Student: The target is a DUF4180 domain-containing protein: MPDVIEDRAGVPVLVCDPAGPQVTTVQNALDLIGTAFLGAEVVAVPTSRLDERFFSLDTRFAGEIMQKFVNYHLRLAVVGDITPHLAASPALRALVHESNSANHVWFLPDLDALDDRLRKTT

The starting binder is a nanobody: QVQLVESGGGMVQPGGSLRLSCAASGFTFYDAYTSWVRRAPGKGPEWVSTIRPGSDETNYADSVKGRFTISRDNAKNTLYLQMNSLKPEDTALYYCAAMDFSEDAIHWGQGTQVTVSS

Where do they meet?

Tutor: The target offers helical residues, including Asp31, Gly34, Thr35, Lys68 and Tyr72, a loop carrying Phe37 and Leu38, and Ile5 on a strand. The nanobody uses its framework and all three binding loops, CDR1 to CDR3. Numbering is sequential along each chain, with no antibody scheme. Every structure and verdict here comes from computed predictions, not from measured binding.

Student: What does the first step, Tyr33→His in CDR1, do?

Tutor: The variant is predicted to bind more weakly. Binder Tyr33 hydrogen-bonds to target Asp31 and lies against Asp31, Gly34 and Thr35. With histidine, no reliable pose emerges; perhaps its smaller, more polar ring covers that helix less well.

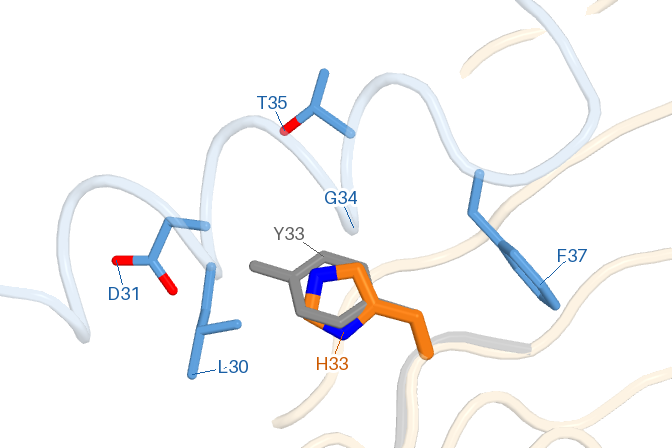
Tyr33→His is overlaid on the earlier pose, with the old side chain gray, the new one orange, and target residues, including Asp31 and Thr35, blue. The close-ups each come from a single predicted structure, whose polar contacts are dashed; the discussion ignores those that don't recur across predictions.

Student: And Tyr33→Phe with Asp104→Asn in CDR3?

Tutor: That pair is inferior by the score. Phenylalanine lacks tyrosine's hydroxyl, and asparagine lacks the charge behind Asp104's salt bridge to target Lys68. The pose is uncertain, and either loss could be responsible.

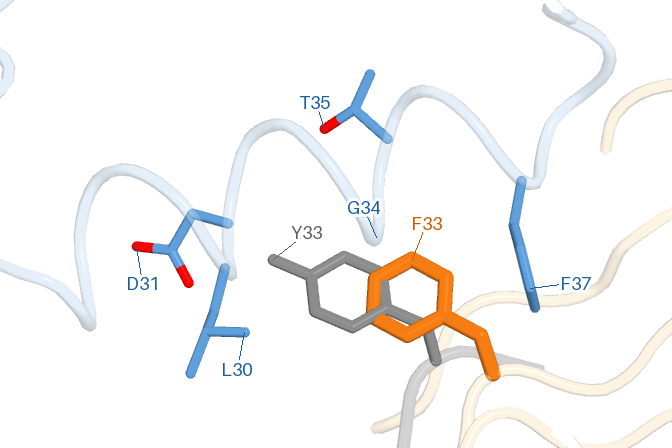
Tyr33→Phe is shown near target Asp31, Gly34 and Thr35.

Student: How about Asp104→Tyr alone?

Tutor: Weaker binding is predicted. Asp104 pairs with target Lys68 and also hydrogen-bonds to Tyr72. A bulky, neutral ring probably substitutes poorly beside the positive lysine, though its placement is unresolved.

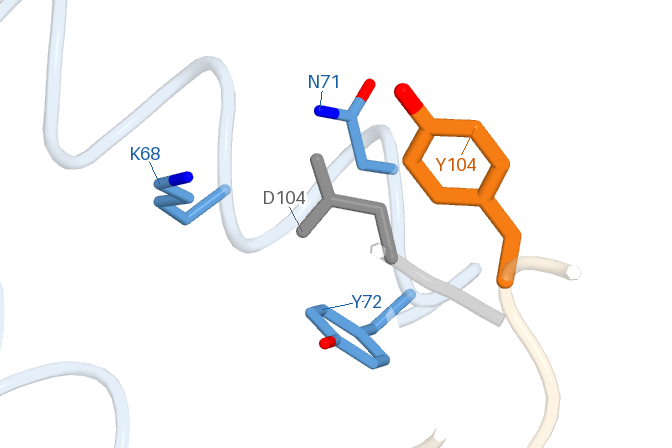
Asp104→Tyr appears beside target Lys68, Asn71 and Tyr72.

Student: What happens with Met99→Glu in CDR3?

Tutor: By the score it is inferior, so the start remains the current lead. Met99 nestles against target Ile33, Phe37 and Tyr72. Glutamate gives no dependable pose, plausibly because burying a charge in that hydrophobic patch is costly.

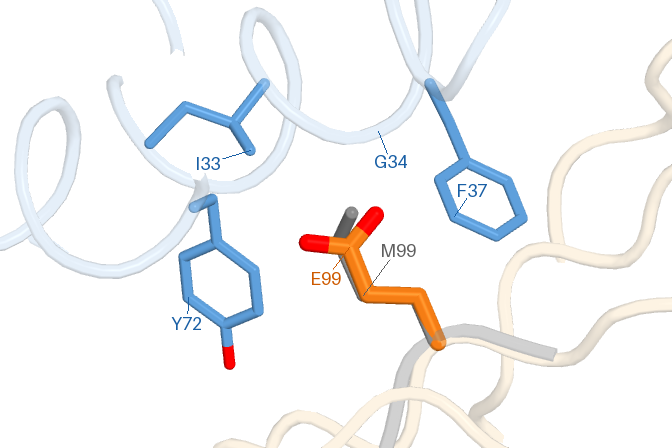
Met99→Glu is overlaid on the earlier pose near target Ile33, Phe37 and Tyr72.

Student: And Met99→Leu with Asp104→Glu?

Tutor: This design is predicted to bind more tightly and becomes the current lead, carrying both mutations forward. Leu99 stays against target Phe37 and Tyr72 but loses Ile33, while Glu104 only grazes Lys68 and Tyr72. Elsewhere, binder Asn59 gains contact with target Ile5. One position stays hydrophobic and the other acidic, but the contacts do not clearly explain the gain, and neither mutation can be credited alone.

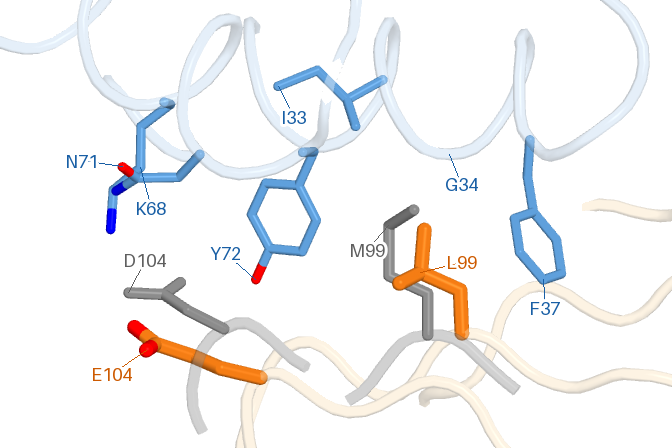
Met99→Leu and Asp104→Glu are shown with target Phe37, Lys68 and Tyr72.

Student: How does Ser35→Tyr in CDR1 fare?

Tutor: It is predicted to bind far more weakly. The binder's small Ser35 sits directly against target Phe37. Tyrosine yields no credible pose, which suggests there is too little room for a ring.

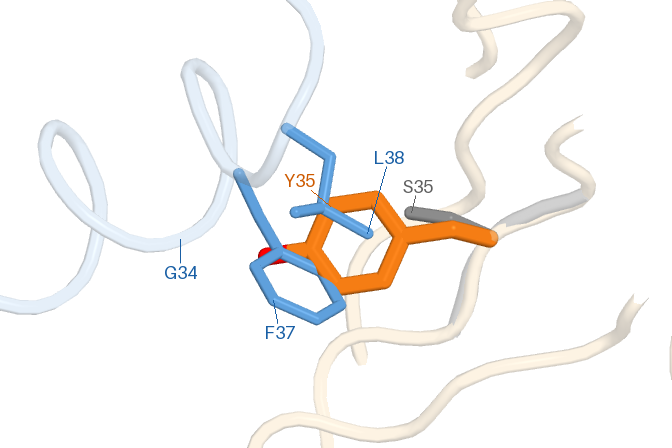
Ser35→Tyr is overlaid on the earlier pose near target Phe37 and Leu38.

Student: What about Tyr33→Val with Thr50→Ile in CDR2?

Tutor: The result is far inferior by the score. In the current lead, Tyr33 hydrogen-bonds to both the side chain and backbone of target Asp31, and Thr50 to the backbone of target Phe37. Neither new side chain can hydrogen-bond, but without a settled pose their separate effects are unclear.

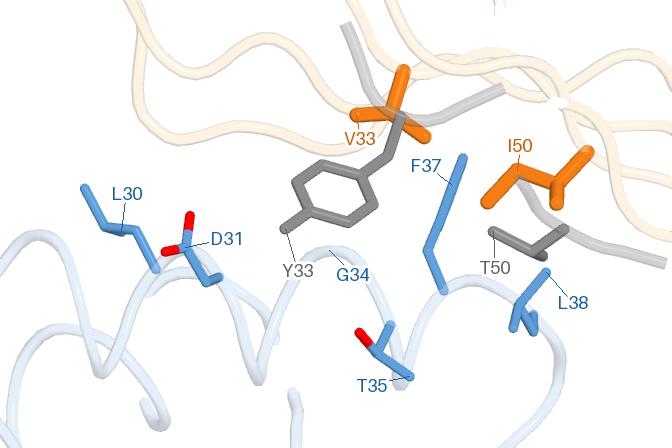
Tyr33→Val and Thr50→Ile appear with target Asp31, Thr35 and Phe37.

Student: And Ser35→Leu with Ala98→Val in CDR3?

Tutor: Predicted binding is much weaker. Ser35 touches target Phe37, and Ala98 just brushes it. Enlarging both may crowd that ring despite the added hydrophobic surface, though the variant cannot be placed reliably.

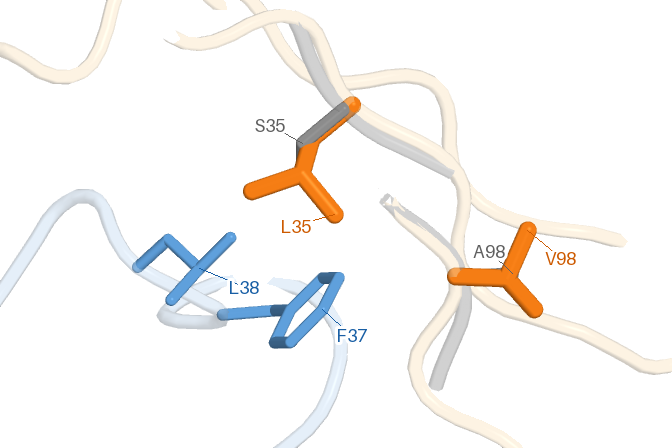
Ser35→Leu and Ala98→Val are overlaid on the earlier pose near target Phe37 and Leu38.

Student: What comes of Tyr33→Thr with Arg52→Lys in CDR2?

Tutor: This step is far inferior by the score. Both original residues engage target Asp31, Arg52 through a salt bridge. Lysine keeps the charge with a different geometry, while threonine gives up the aromatic surface. Either could matter, and no trustworthy pose emerges.

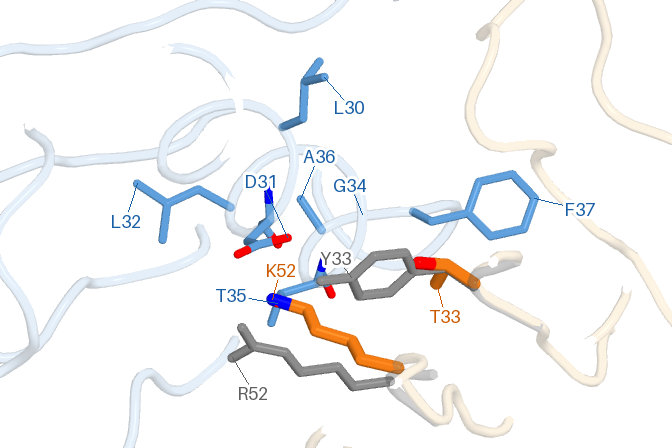
Tyr33→Thr and Arg52→Lys are overlaid on the earlier pose near target Asp31 and Thr35.

Student: And Ser35→Asp?

Tutor: Far weaker binding is expected, with no convincing pose. Aspartate is much smaller than tyrosine, but would put a charge against target Phe37. Together, the variants suggest that binder position 35 needs to be both small and neutral.

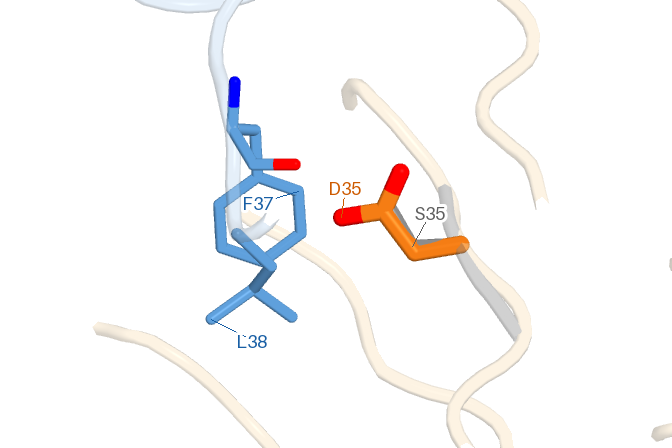
Ser35→Asp is overlaid on the earlier pose near target Phe37 and Leu38.

Student: How about Ser35→Phe with Asn59→Arg in CDR2?

Tutor: By the score, that is far inferior. Phenylalanine may crowd target Phe37, as inferred for tyrosine, while the long, charged arginine could disturb Asn59's contact with target Ile5. The pose is unresolved and the effects cannot be separated.

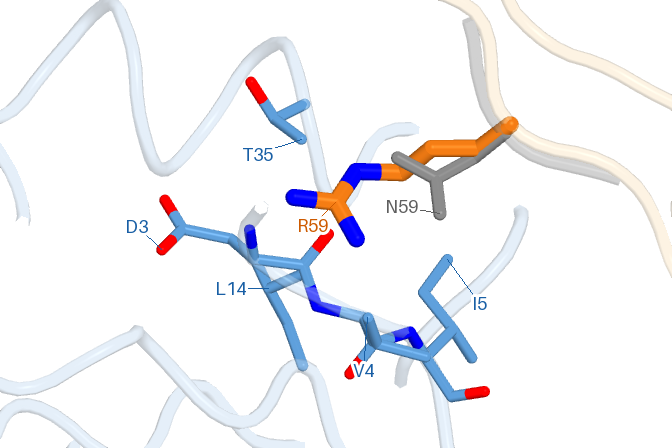
Asn59→Arg is overlaid on the earlier pose near target Asp3, Val4 and Ile5.

Student: What does Ile106→Val in CDR3 do?

Tutor: Predicted binding is essentially unchanged, and the current lead keeps Ile106. Both side chains rest against target Phe37, so isoleucine's extra carbon seems to add little.

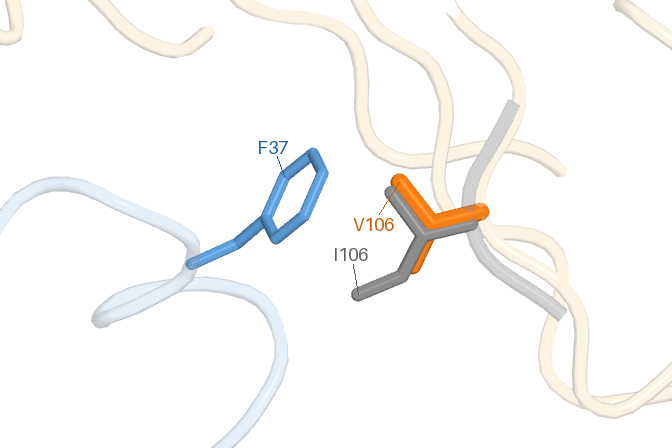
Ile106→Val is shown beside target Phe37.

Student: And Tyr33→Trp?

Tutor: It is superior by the score, so Trp33 enters the current lead. Tryptophan still covers target Asp31, Gly34 and Thr35, although the hydrogen bonds to Asp31 disappear, as does binder Asn59's contact with target Ile5. Broad aromatic coverage may therefore matter more than those bonds. Glycine has no side chain, so the helix at Gly34 can let a flat ring lie close.

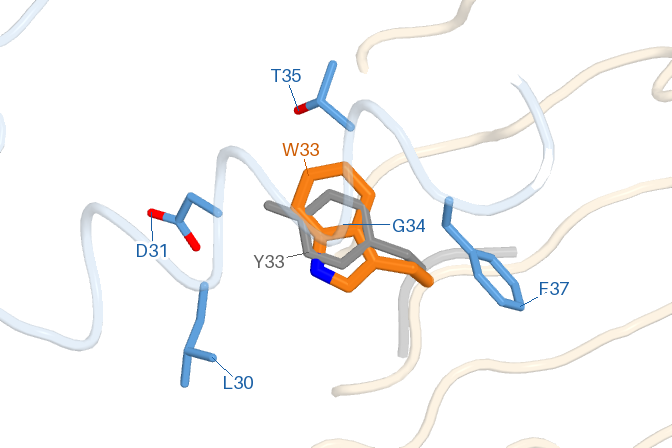
Tyr33→Trp appears with target Asp31, Gly34 and Thr35.

Student: What about Glu57→Thr in CDR2?

Tutor: That variant is predicted to bind more weakly, so Glu57 stays. Neither residue touches the target consistently, leaving the result unexplained by contacts.

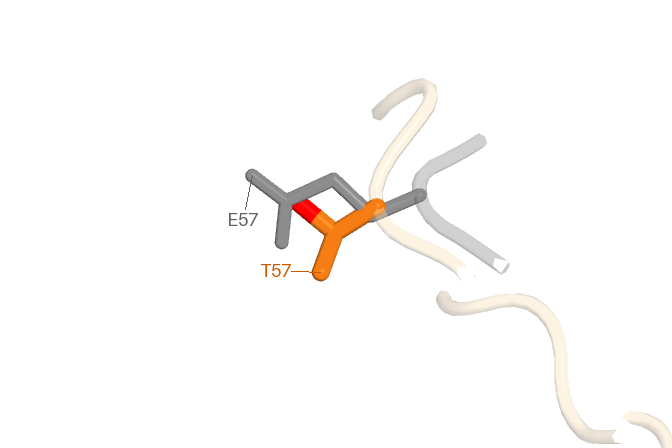
Glu57→Thr is shown with no target residue close enough to draw.

Student: And Trp33→Tyr with Arg52→Gly?

Tutor: Tighter binding is predicted, and both mutations pass into the current lead. Tyr33 covers the same target residues as tryptophan, Gly52 gives up the salt bridge to target Asp31, and binder Asn59 regains target Ile5. This design differs only by Gly52 from the one tryptophan displaced, so glycine appears beneficial alongside Tyr33. Removing a long side chain may let CDR2 settle more comfortably.

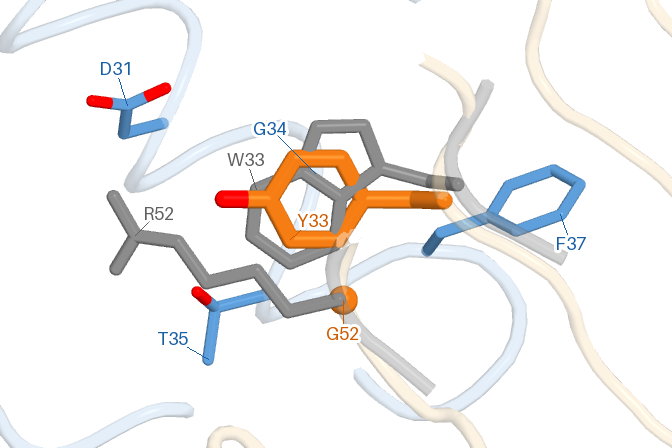
Trp33→Tyr and Arg52→Gly appear near target Asp31, Gly34 and Thr35.

Student: How does Tyr33→Ser with Ala98→Tyr fare?

Tutor: It is far inferior by the score. Serine removes the ring covering the target helix, and tyrosine adds bulk where Ala98 only skims target Phe37. Either could be harmful, and the new arrangement is uncertain.

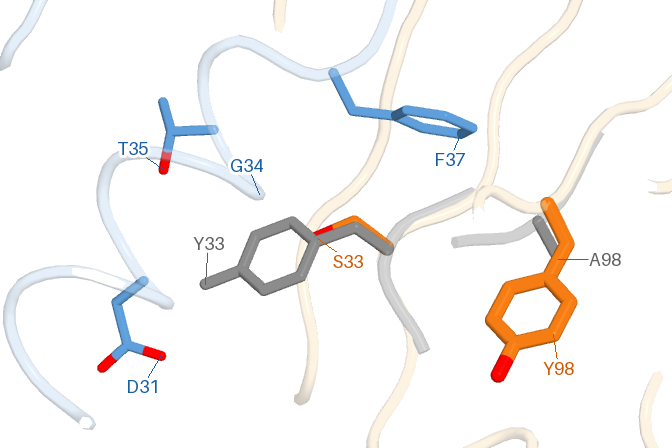
Tyr33→Ser and Ala98→Tyr are overlaid on the earlier pose near target Asp31, Gly34 and Phe37.

Student: Which design ranks highest overall?

Tutor: The one carrying Arg52→Gly, Met99→Leu and Asp104→Glu: QVQLVESGGGMVQPGGSLRLSCAASGFTFYDAYTSWVRRAPGKGPEWVSTIGPGSDETNYADSVKGRFTISRDNAKNTLYLQMNSLKPEDTALYYCAALDFSEEAIHWGQGTQVTVSS

It is far superior to the start by the score, and its interface is predicted with moderate confidence.

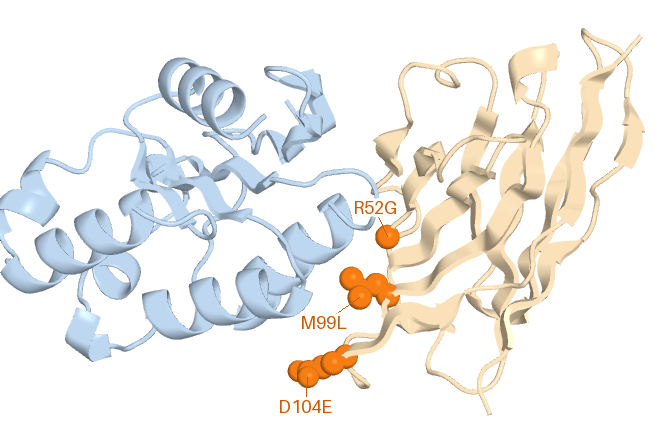
The whole final complex shows the target pale blue, the binder pale orange, and side chains differing from the start as orange spheres.

Student: What does this target want from a binder?

Tutor: The predictions favor a snug, uncharged surround for target Phe37: small Ser35 and Ala97, hydrophobic Leu99, isoleucine or valine at 106, and Thr50 hydrogen-bonding to its backbone. They also favor a large aromatic at binder position 33 across the helix, glycine at 52 alongside Tyr33, and an acid at 104, where the final design's glutamate forms a salt bridge with target Lys68.

Binder Asn59 touches target Ile5 and hydrogen-bonds to its backbone. Binder Phe101 covers target Leu30, Ile33, Gly34 and Tyr72, while framework Trp47 and Trp108 meet target Leu38, though no step tests these three aromatics.

The predictions argue against bulk or charge at binder position 35, an acid at 99, threonine at 57 and smaller residues at 33. Enlarging Ala98 also looks risky, although that evidence comes only from paired mutations.